The surface this binder covers is mostly helical, with methionine, tyrosine and alanine side chains lying among polar ones, and arginines on a neighbouring loop. It belongs to the group 2 truncated hemoglobin GlbO from the Terrabacteria group, and the binder is a 70-residue minibinder. Binding was never measured: every structure and outcome here is a computed prediction.

Target sequence: MSQDGHVSDVTNDQTGTQPRSLYEAVGGEPTFRRLVGRFYEEVAADREVLRPLYPEEDLGPAEERFRLFLMQYWGGPHTYSDERGHPRLRMRHAPFSIGPIERDAWLRAMRIALDETGIEEPYRAQLWAYLEMAAHSMMNSWG

Starting binder: PSLDEMSVDELADRIERQPGPLTDEQAIAFFERVAEGEATPEQRERAIRVLERKGNSEIARRALRFLRAQ

Here is the predicted structure of the unmutated complex.
Amino acid sequence: MSQDGHVSDVTNDQTGTQPRSLYEAVGGEPTFRRLVGRFYEEVAADREVLRPLYPEEDLGPAEERFRLFLMQYWGGPHTYSDERGHPRLRMRHAPFSIGPIERDAWLRAMRIALDETGIEEPYRAQLWAYLEMAAHSMMNSWG
Amino acid sequence: PSLDEMSVDELADRIERQPGPLTDEQAIAFFERVAEGEATPEQRERAIRVLERKGNSEIARRALRFLRAQ
Repeated sequence: MSQDGHVSDVTNDQTGTQPRSLYEAVGGEPTFRRLVGRFYEEVAADREVLRPLYPEEDLGPAEERFRLFLMQYWGGPHTYSDERGHPRLRMRHAPFSIGPIERDAWLRAMRIALDETGIEEPYRAQLWAYLEMAAHSMMNSWG
Repeated sequence: PSLDEMSVDELADRIERQPGPLTDEQAIAFFERVAEGEATPEQRERAIRVLERKGNSEIARRALRFLRAQ
């Protein structure tokens, strides 16, 4: 007699339960859209320091590029690399030069956006540790 | 070679031989290698040890915090 129809765990289903990426854990694209959208609201509002870093009259494309980059970095879709190449190029060869004043303004804007997006720990701390160092990486020639 | 071209091990070797603390640029380079997926777990741990021993700046402490969270 054949076994009952109950599927056994002996197939190598394995506990290949992959850890969720941070992207998935924090809510995926909607979360990153809120985070980056809020950040670019702060960029637009900072007419003295941050807004002048972007020569474009419409910040929408810059916002989309950065959102796609962060989504991919944290385990989301690979849209950024499929369209734009290896992600690290943006960190090493930023399209504009920034110094300490711009870095600090960028970090303040990002902190506001991160705090308001409602991402829980430990993911918020992981994101911040990365973003903080990314700001330093974006600086050209900094002693 | 420039910092952009050095592996974690090459960076660590250079830092370990130089007098004094690592520079902010060297700390950022450790960050970049790890963040870009160019470091093994063993190399990440080595970068941590080098930062602990020869880092003495705010940027080095921030790099260390990032590396430990990986």

At the start, binder helix 2 sets I28, F31 and A35 against a patch that includes target Y130, M133 and S137, while its E32 and E36 pair with target arginines. Binder helix 4 adds I59, A63 and F66, and its R62 and R65 pair with target E132. Each mutant is made from, and compared with, the best design so far, called the baseline.

Q: What do R33N and E38Y do?

A: The modelled interaction gets much weaker. In helix 2, R33N removes a positive charge near target R92 but leaves no steady contact, while the new loop tyrosine only grazes target R88. The binder shifts, and its R65 and F66 lose their contacts with target E132 and A129, respectively. Those losses may outweigh any relief from charge repulsion.

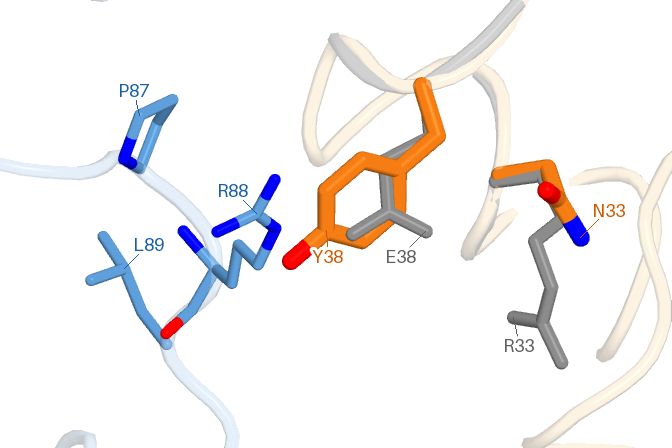
E38Y and R33N near target P87, R88 and L89, with the old binder laid onto the new pose, old side chains gray, new ones orange and target residues blue. Only one of the repeated predictions is pictured each time, with dashes for its possible hydrogen bonds; the description keeps to bonds found in a majority of the models.

Q: How does the binder fare with D4A, I28H and E58P?

A: Its modelled interaction becomes far weaker. Histidine keeps the packing of I28 against target H136 and S137, adding contact with M133 and a hydrogen bond to S137. Binder positions 4 and 58 make little or no contact either way. The contacts do not explain the drop, though burying a polar ring or putting proline in helix 4 could be costly.

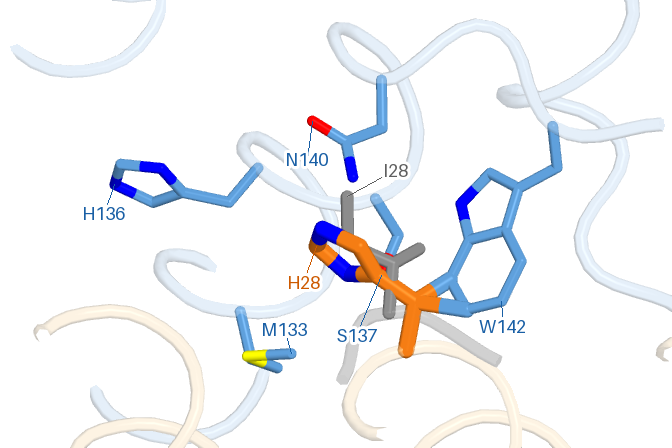
I28H among target M133, H136, S137, N140 and W142.

Q: What follows from E25Y with F66Y?

A: A much weaker modelled interaction. Binder Y66 still lies against target A129 and Y130 and adds a hydrogen bond to Y73, while binder Y25 meets target N140. The pose moves, so making room for these groups may disturb the wider fit.

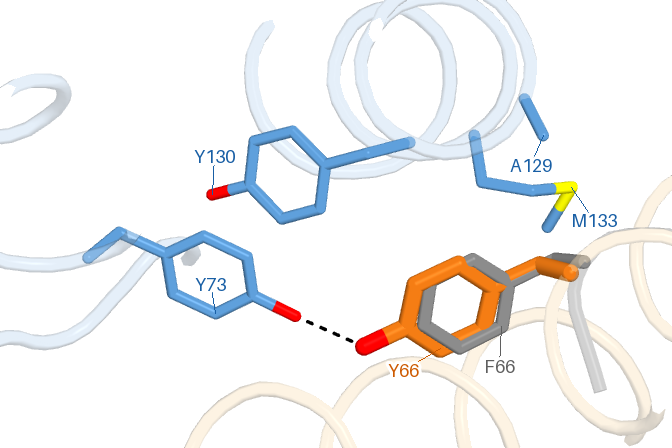
F66Y with target Y73, A129, Y130 and M133.

Q: What happens with R62E and A63I?

A: The modelled interaction weakens sharply, and the binder cannot be placed reliably. Its R62 had a salt bridge to target E132 and a hydrogen bond to H136, and its A63 rested on target M133. Glutamate would face a like charge, and isoleucine may crowd the methionine.

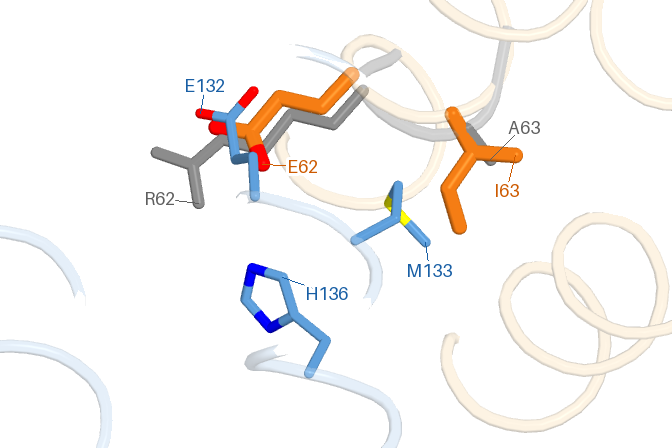
R62E and A63I laid onto the earlier pose, beside target E132, M133 and H136.

Q: What about I28L, E36Y and A63F?

A: This mutant's modelled interaction is much weaker, with no dependable placement. Tyrosine lacks the charge that paired binder E36 with target R88 and R92. Leucine reshapes the side chain facing target H136 and S137, and phenylalanine needs far more room beside target M133. Any of these could contribute.

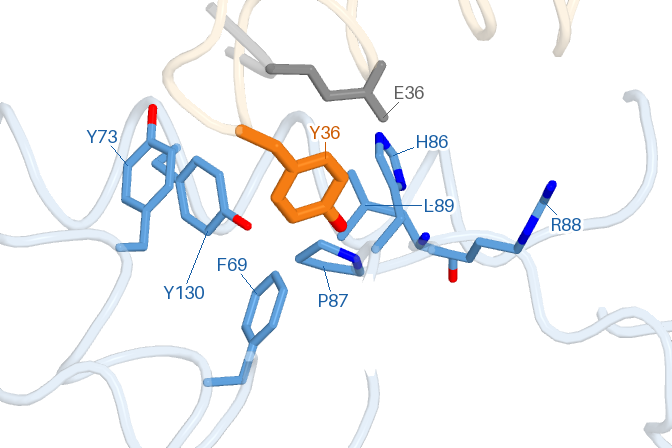
E36Y with surrounding target residues, including Y73, R88, L89 and Y130.

Q: How do I28T and A63W affect the design?

A: They leave the modelled interaction far weaker and the pose uncertain. Threonine offers less nonpolar surface to target H136 and S137, and tryptophan probably cannot fit where alanine met target M133.

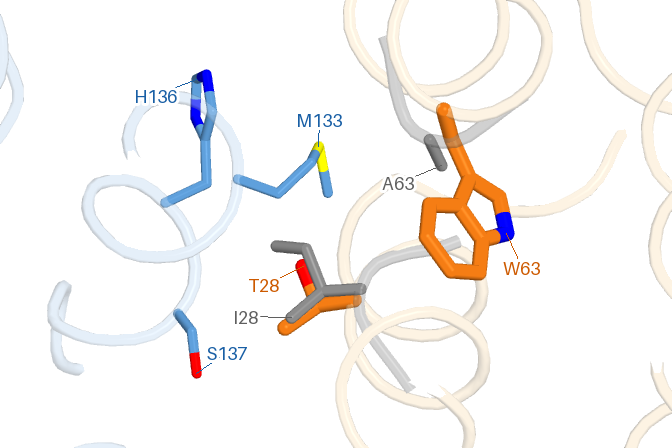
I28T and A63W laid onto the earlier pose, near target M133, H136 and S137.

Q: What comes of I59Y and R65Y?

A: The modelled interaction gets much weaker, and no clear binding arrangement emerges. In helix 4, I59 lay against target H136 and W142, and R65 paired with target E132. The tyrosines add bulk at one site and remove charge at the other, either of which could unsettle the contact.

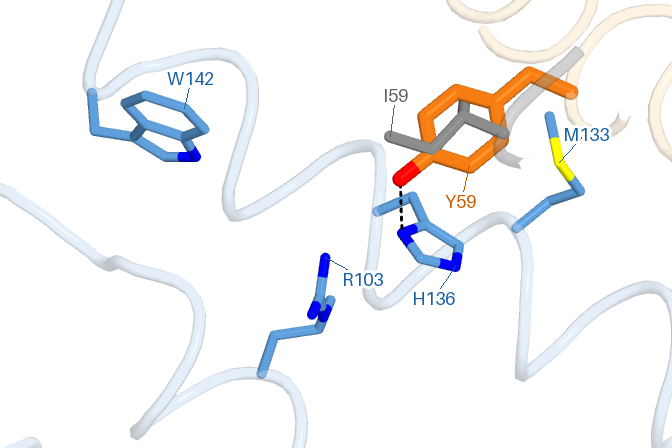
I59Y with target R103, M133, H136 and W142.

Q: What is the effect of D4Q, R33W and A63F?

A: The modelled interaction is greatly weakened, and the binder's position is unresolved. Its D4 and R33 sat near target R92 without bonding to it. Crowding of target M133 by binder F63 is a plausible cause, though that change is not tested alone.

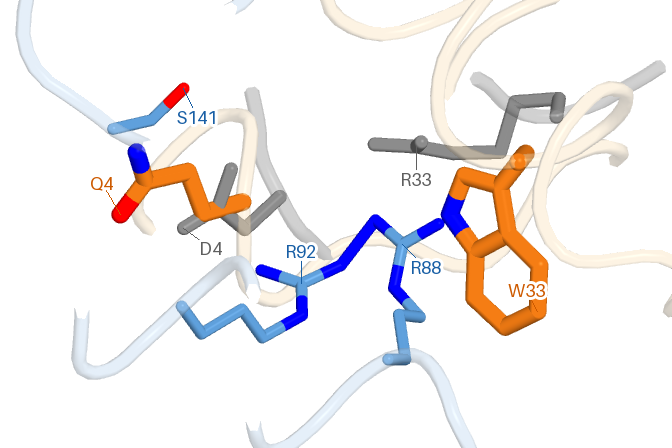
D4Q and R33W near target R88, R92 and S141.

Q: What do E25K, I59V and Q70T do?

A: The modelled interaction gets stronger, and all three enter the baseline. The smaller V59 keeps its contact with target H136 but no longer packs against W142. Binder position 25 goes from brushing target W142 to brushing N140, and the terminal T70, like the glutamine before it, has no steady partner. The binder shifts, perhaps seating more comfortably, but the contacts offer no clear explanation.

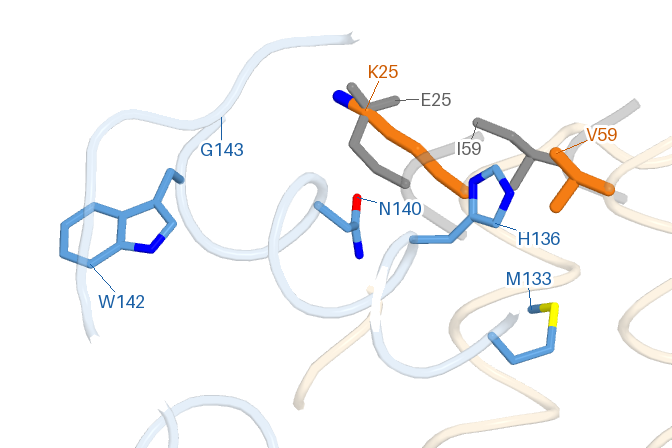
I59V and E25K with target M133, H136, N140, W142 and G143.

Q: How does the baseline respond to I28N, P41Q and A63Q?

A: Its modelled interaction turns much weaker, with no trustworthy pose. Binder I28 had lain against target H136, S137 and N140, and binder A63 against target M133. Polar amides may suit these packed sites poorly. P41, in binder helix 3, had no steady contact to lose.

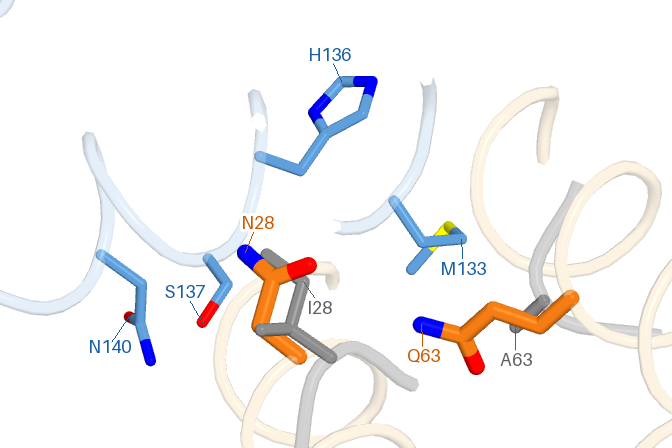
I28N and A63Q laid onto the earlier pose, by target M133, H136, S137 and N140.

Q: What happens with R62A and A69L?

A: The modelled interaction strengthens, and both helix 4 changes join the baseline. Binder A62 gives up arginine's salt bridge to target E132 and hydrogen bond to H136, but still fits against E132 and M133. Where binder A69 only grazed target Q126, leucine meets target A125 and makes a backbone hydrogen bond to Q126. Improved packing may outweigh the lost polar links, which include a salt bridge from binder E38 to target R88.

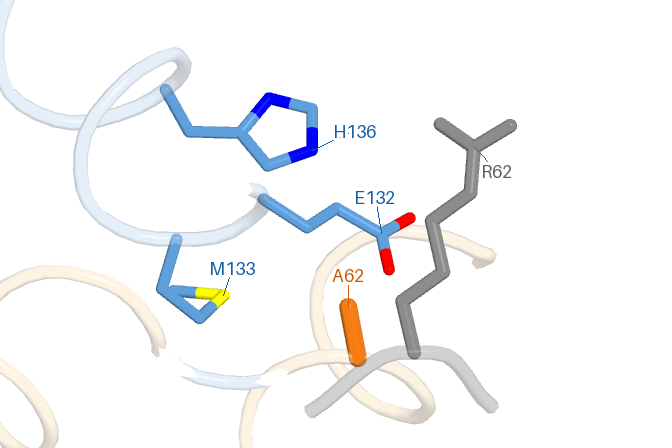
R62A beside target E132, M133 and H136.

Q: What about F66V with L69S?

A: The pair makes the modelled interaction much weaker. Valine touches target A129 and M133 but loses the ring's contact with Y130, and serine gives up target A125 and the hydrogen bond to Q126. Binder E36 reaches target Y130 in the shifted pose, apparently too little to replace two large hydrophobic side chains.

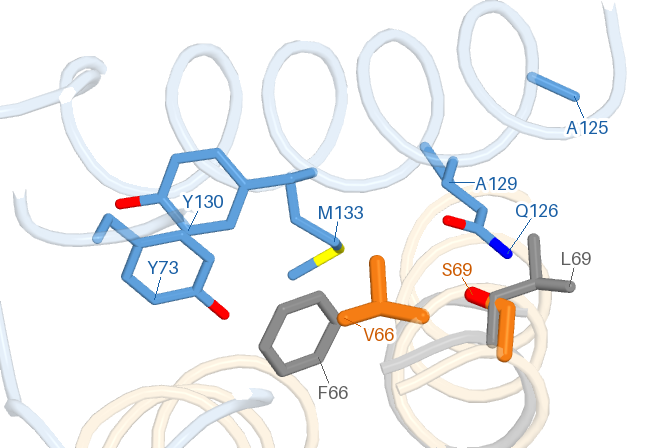
F66V and L69S with target Y73, A125, Q126, A129, Y130 and M133.

Q: Where do E32Y and L69G lead?

A: To a weaker modelled interaction. Binder Y32 keeps the hydrogen bond to target S137 and trades contact with R90 for M91 and W142. Glycine loses leucine's hold on target A125 and Q126, and binder F31 slips off target A134 and S137 as the pose moves. The lost packing may matter more than the gains.

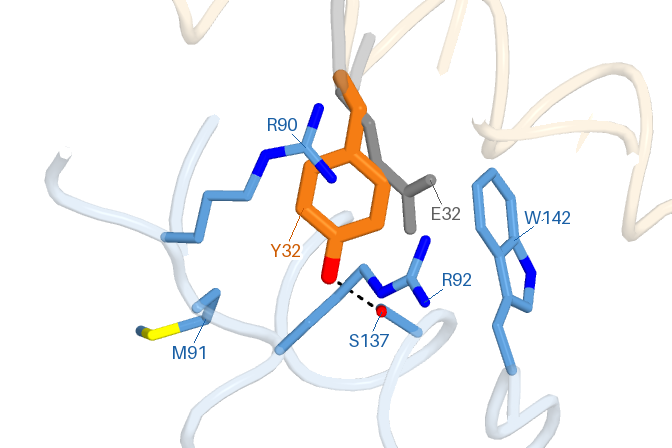
E32Y among target R90, M91, R92, S137 and W142.

Q: How do I28L, E45R and A62L fare?

A: The modelled interaction gets weaker. Both leucines gain neighbours: target M133 and N140 for binder L28, and target H136 for binder L62. Position 45 in helix 3 stays off the interface. The leucines may push the binder out of place, since its F31 leaves target S137 and its R65 loses the salt bridge to target E132.

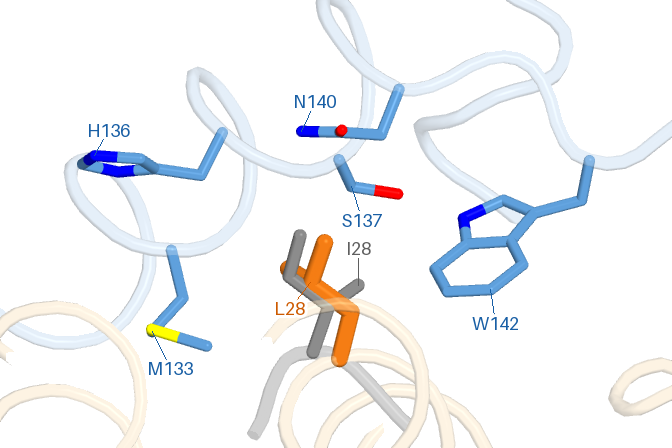
I28L with target M133, H136, S137, N140 and W142.

Q: What results from A35T and A62S?

A: A far weaker modelled interaction. Binder position 35 moves from target Y73 to V7, and serine exchanges packing against target E132 for a hydrogen bond to H136. In the shifted pose, binder F31 loses target A134 and S137, and binder E32 loses its hydrogen bond to target S137. The alanines may allow a closer fit.

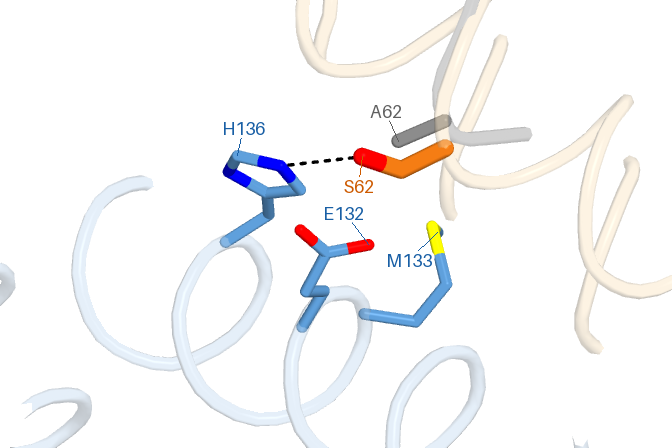
A62S beside target E132, M133 and H136.

Q: What do E32L, E36V and R65Q do?

A: They weaken the modelled interaction greatly and leave the binder without a reliable placement. The old side chains made a hydrogen bond to target S137 and salt bridges to target R88 and E132, respectively. Together these links probably help orient the binder.

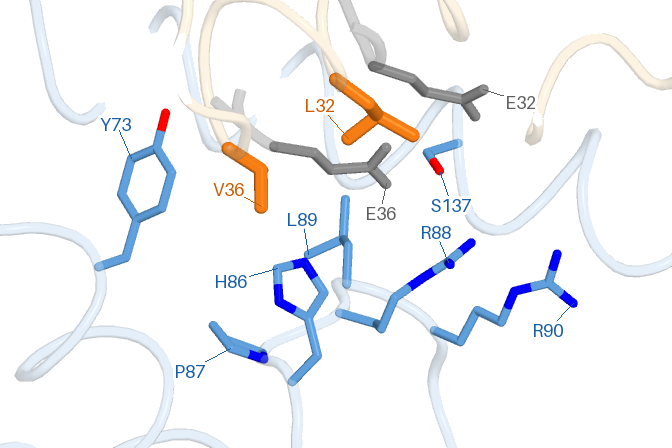
E36V and E32L with target residues including Y73, R88, R90 and S137.

Q: How does E36K with A62V compare?

A: Its modelled interaction is much weaker. Lysine still touches target R88, but like charges replace the salt bridge. Valine keeps alanine's contacts with target E132 and M133, while the binder shifts and its F31 leaves target S137. Repulsion is a likely factor, and branched valine also suits a helix less well than alanine.

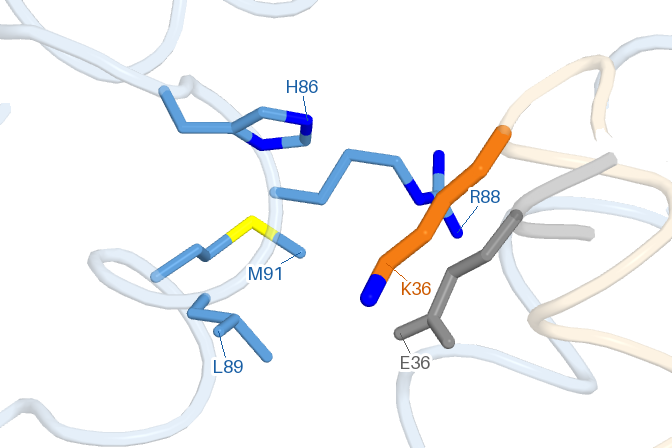
E36K near target H86, R88, L89 and M91.

Q: What happens with E36I, R65A and L69Q?

A: The modelled interaction weakens. Binder I36 and A65 hardly reach the target in the shifted pose, and their predecessors' salt bridges to target R88 and E132 are gone. Binder Q69 lies against target A125 and Q126 without the backbone hydrogen bond. These lost polar links plausibly account for the decline.

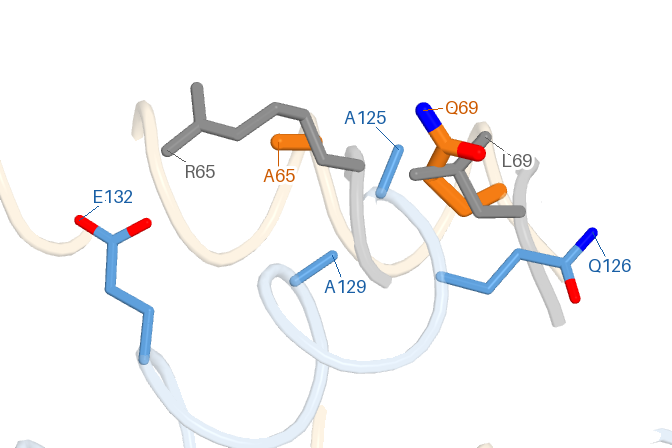
L69Q and R65A with target A125, Q126, A129 and E132.

Q: What is the effect of A39H and A63K?

A: The modelled interaction becomes far weaker, with no settled pose. Binder loop residue A39 only brushed target H6, whereas binder A63 sat against target M133. A long, charged lysine probably fits that nonpolar spot badly.

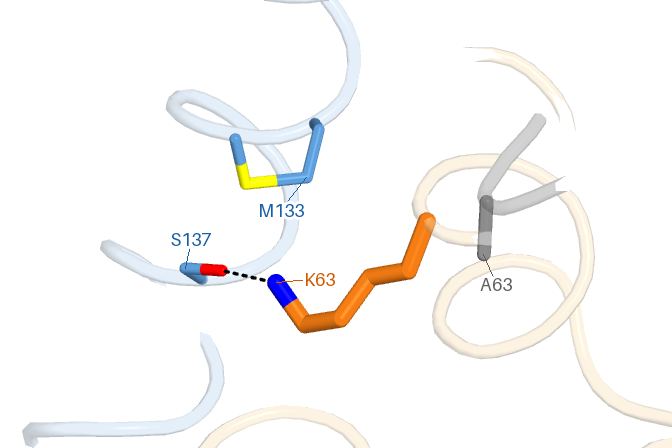
A63K beside target M133 and S137.

The best design overall carries E25K, I59V, R62A, A69L and Q70T. Its modelled interaction is much stronger than the starting binder's, and its interface is predicted with confidence.

Final binder: PSLDEMSVDELADRIERQPGPLTDKQAIAFFERVAEGEATPEQRERAIRVLERKGNSEVARAALRFLRLT

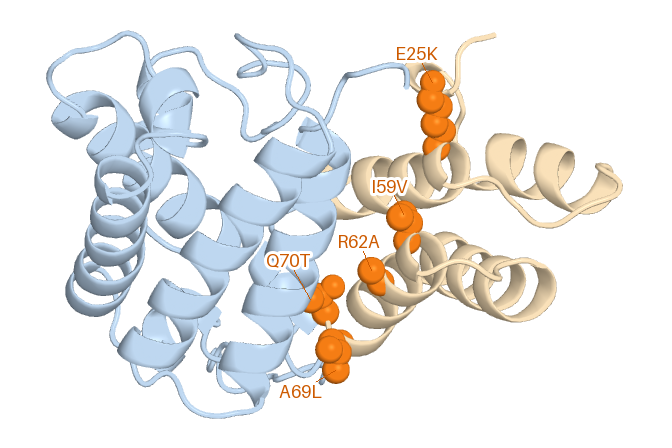
The whole final complex, with the target pale blue, the binder pale orange and side chains that differ from the start as orange spheres.

For this target, the predictions favor a hydrophobic centre that combines large and small side chains. Binder F31 covers target Y130, M133, A134 and S137, and binder F66 covers target A129 and Y130. On one side, the binder's aliphatic I28 and V59 meet target H136. On the other, its L69 meets target A125 and Q126, with its T70 against target W74 and Q126. Alanine is favored at binder position 35, facing target Y73, and at positions 62 and 63, facing target M133.

Around that centre, the predictions favor complementary polar groups: binder D4 and E36 opposite target R90 and R88, binder R65 opposite target E132, and binder E32 hydrogen bonded to target S137.

Because the changes always come in groups, individual preferences are inferences. The most consistent is to avoid enlarging binder position 63, as every mutant that does so loses a reliable pose. The predictions also disfavor removing the negative charge at binder position 36, putting polar residues at 28, shrinking 66 or 69, and gaining new contacts at the expense of the packing around binder F31.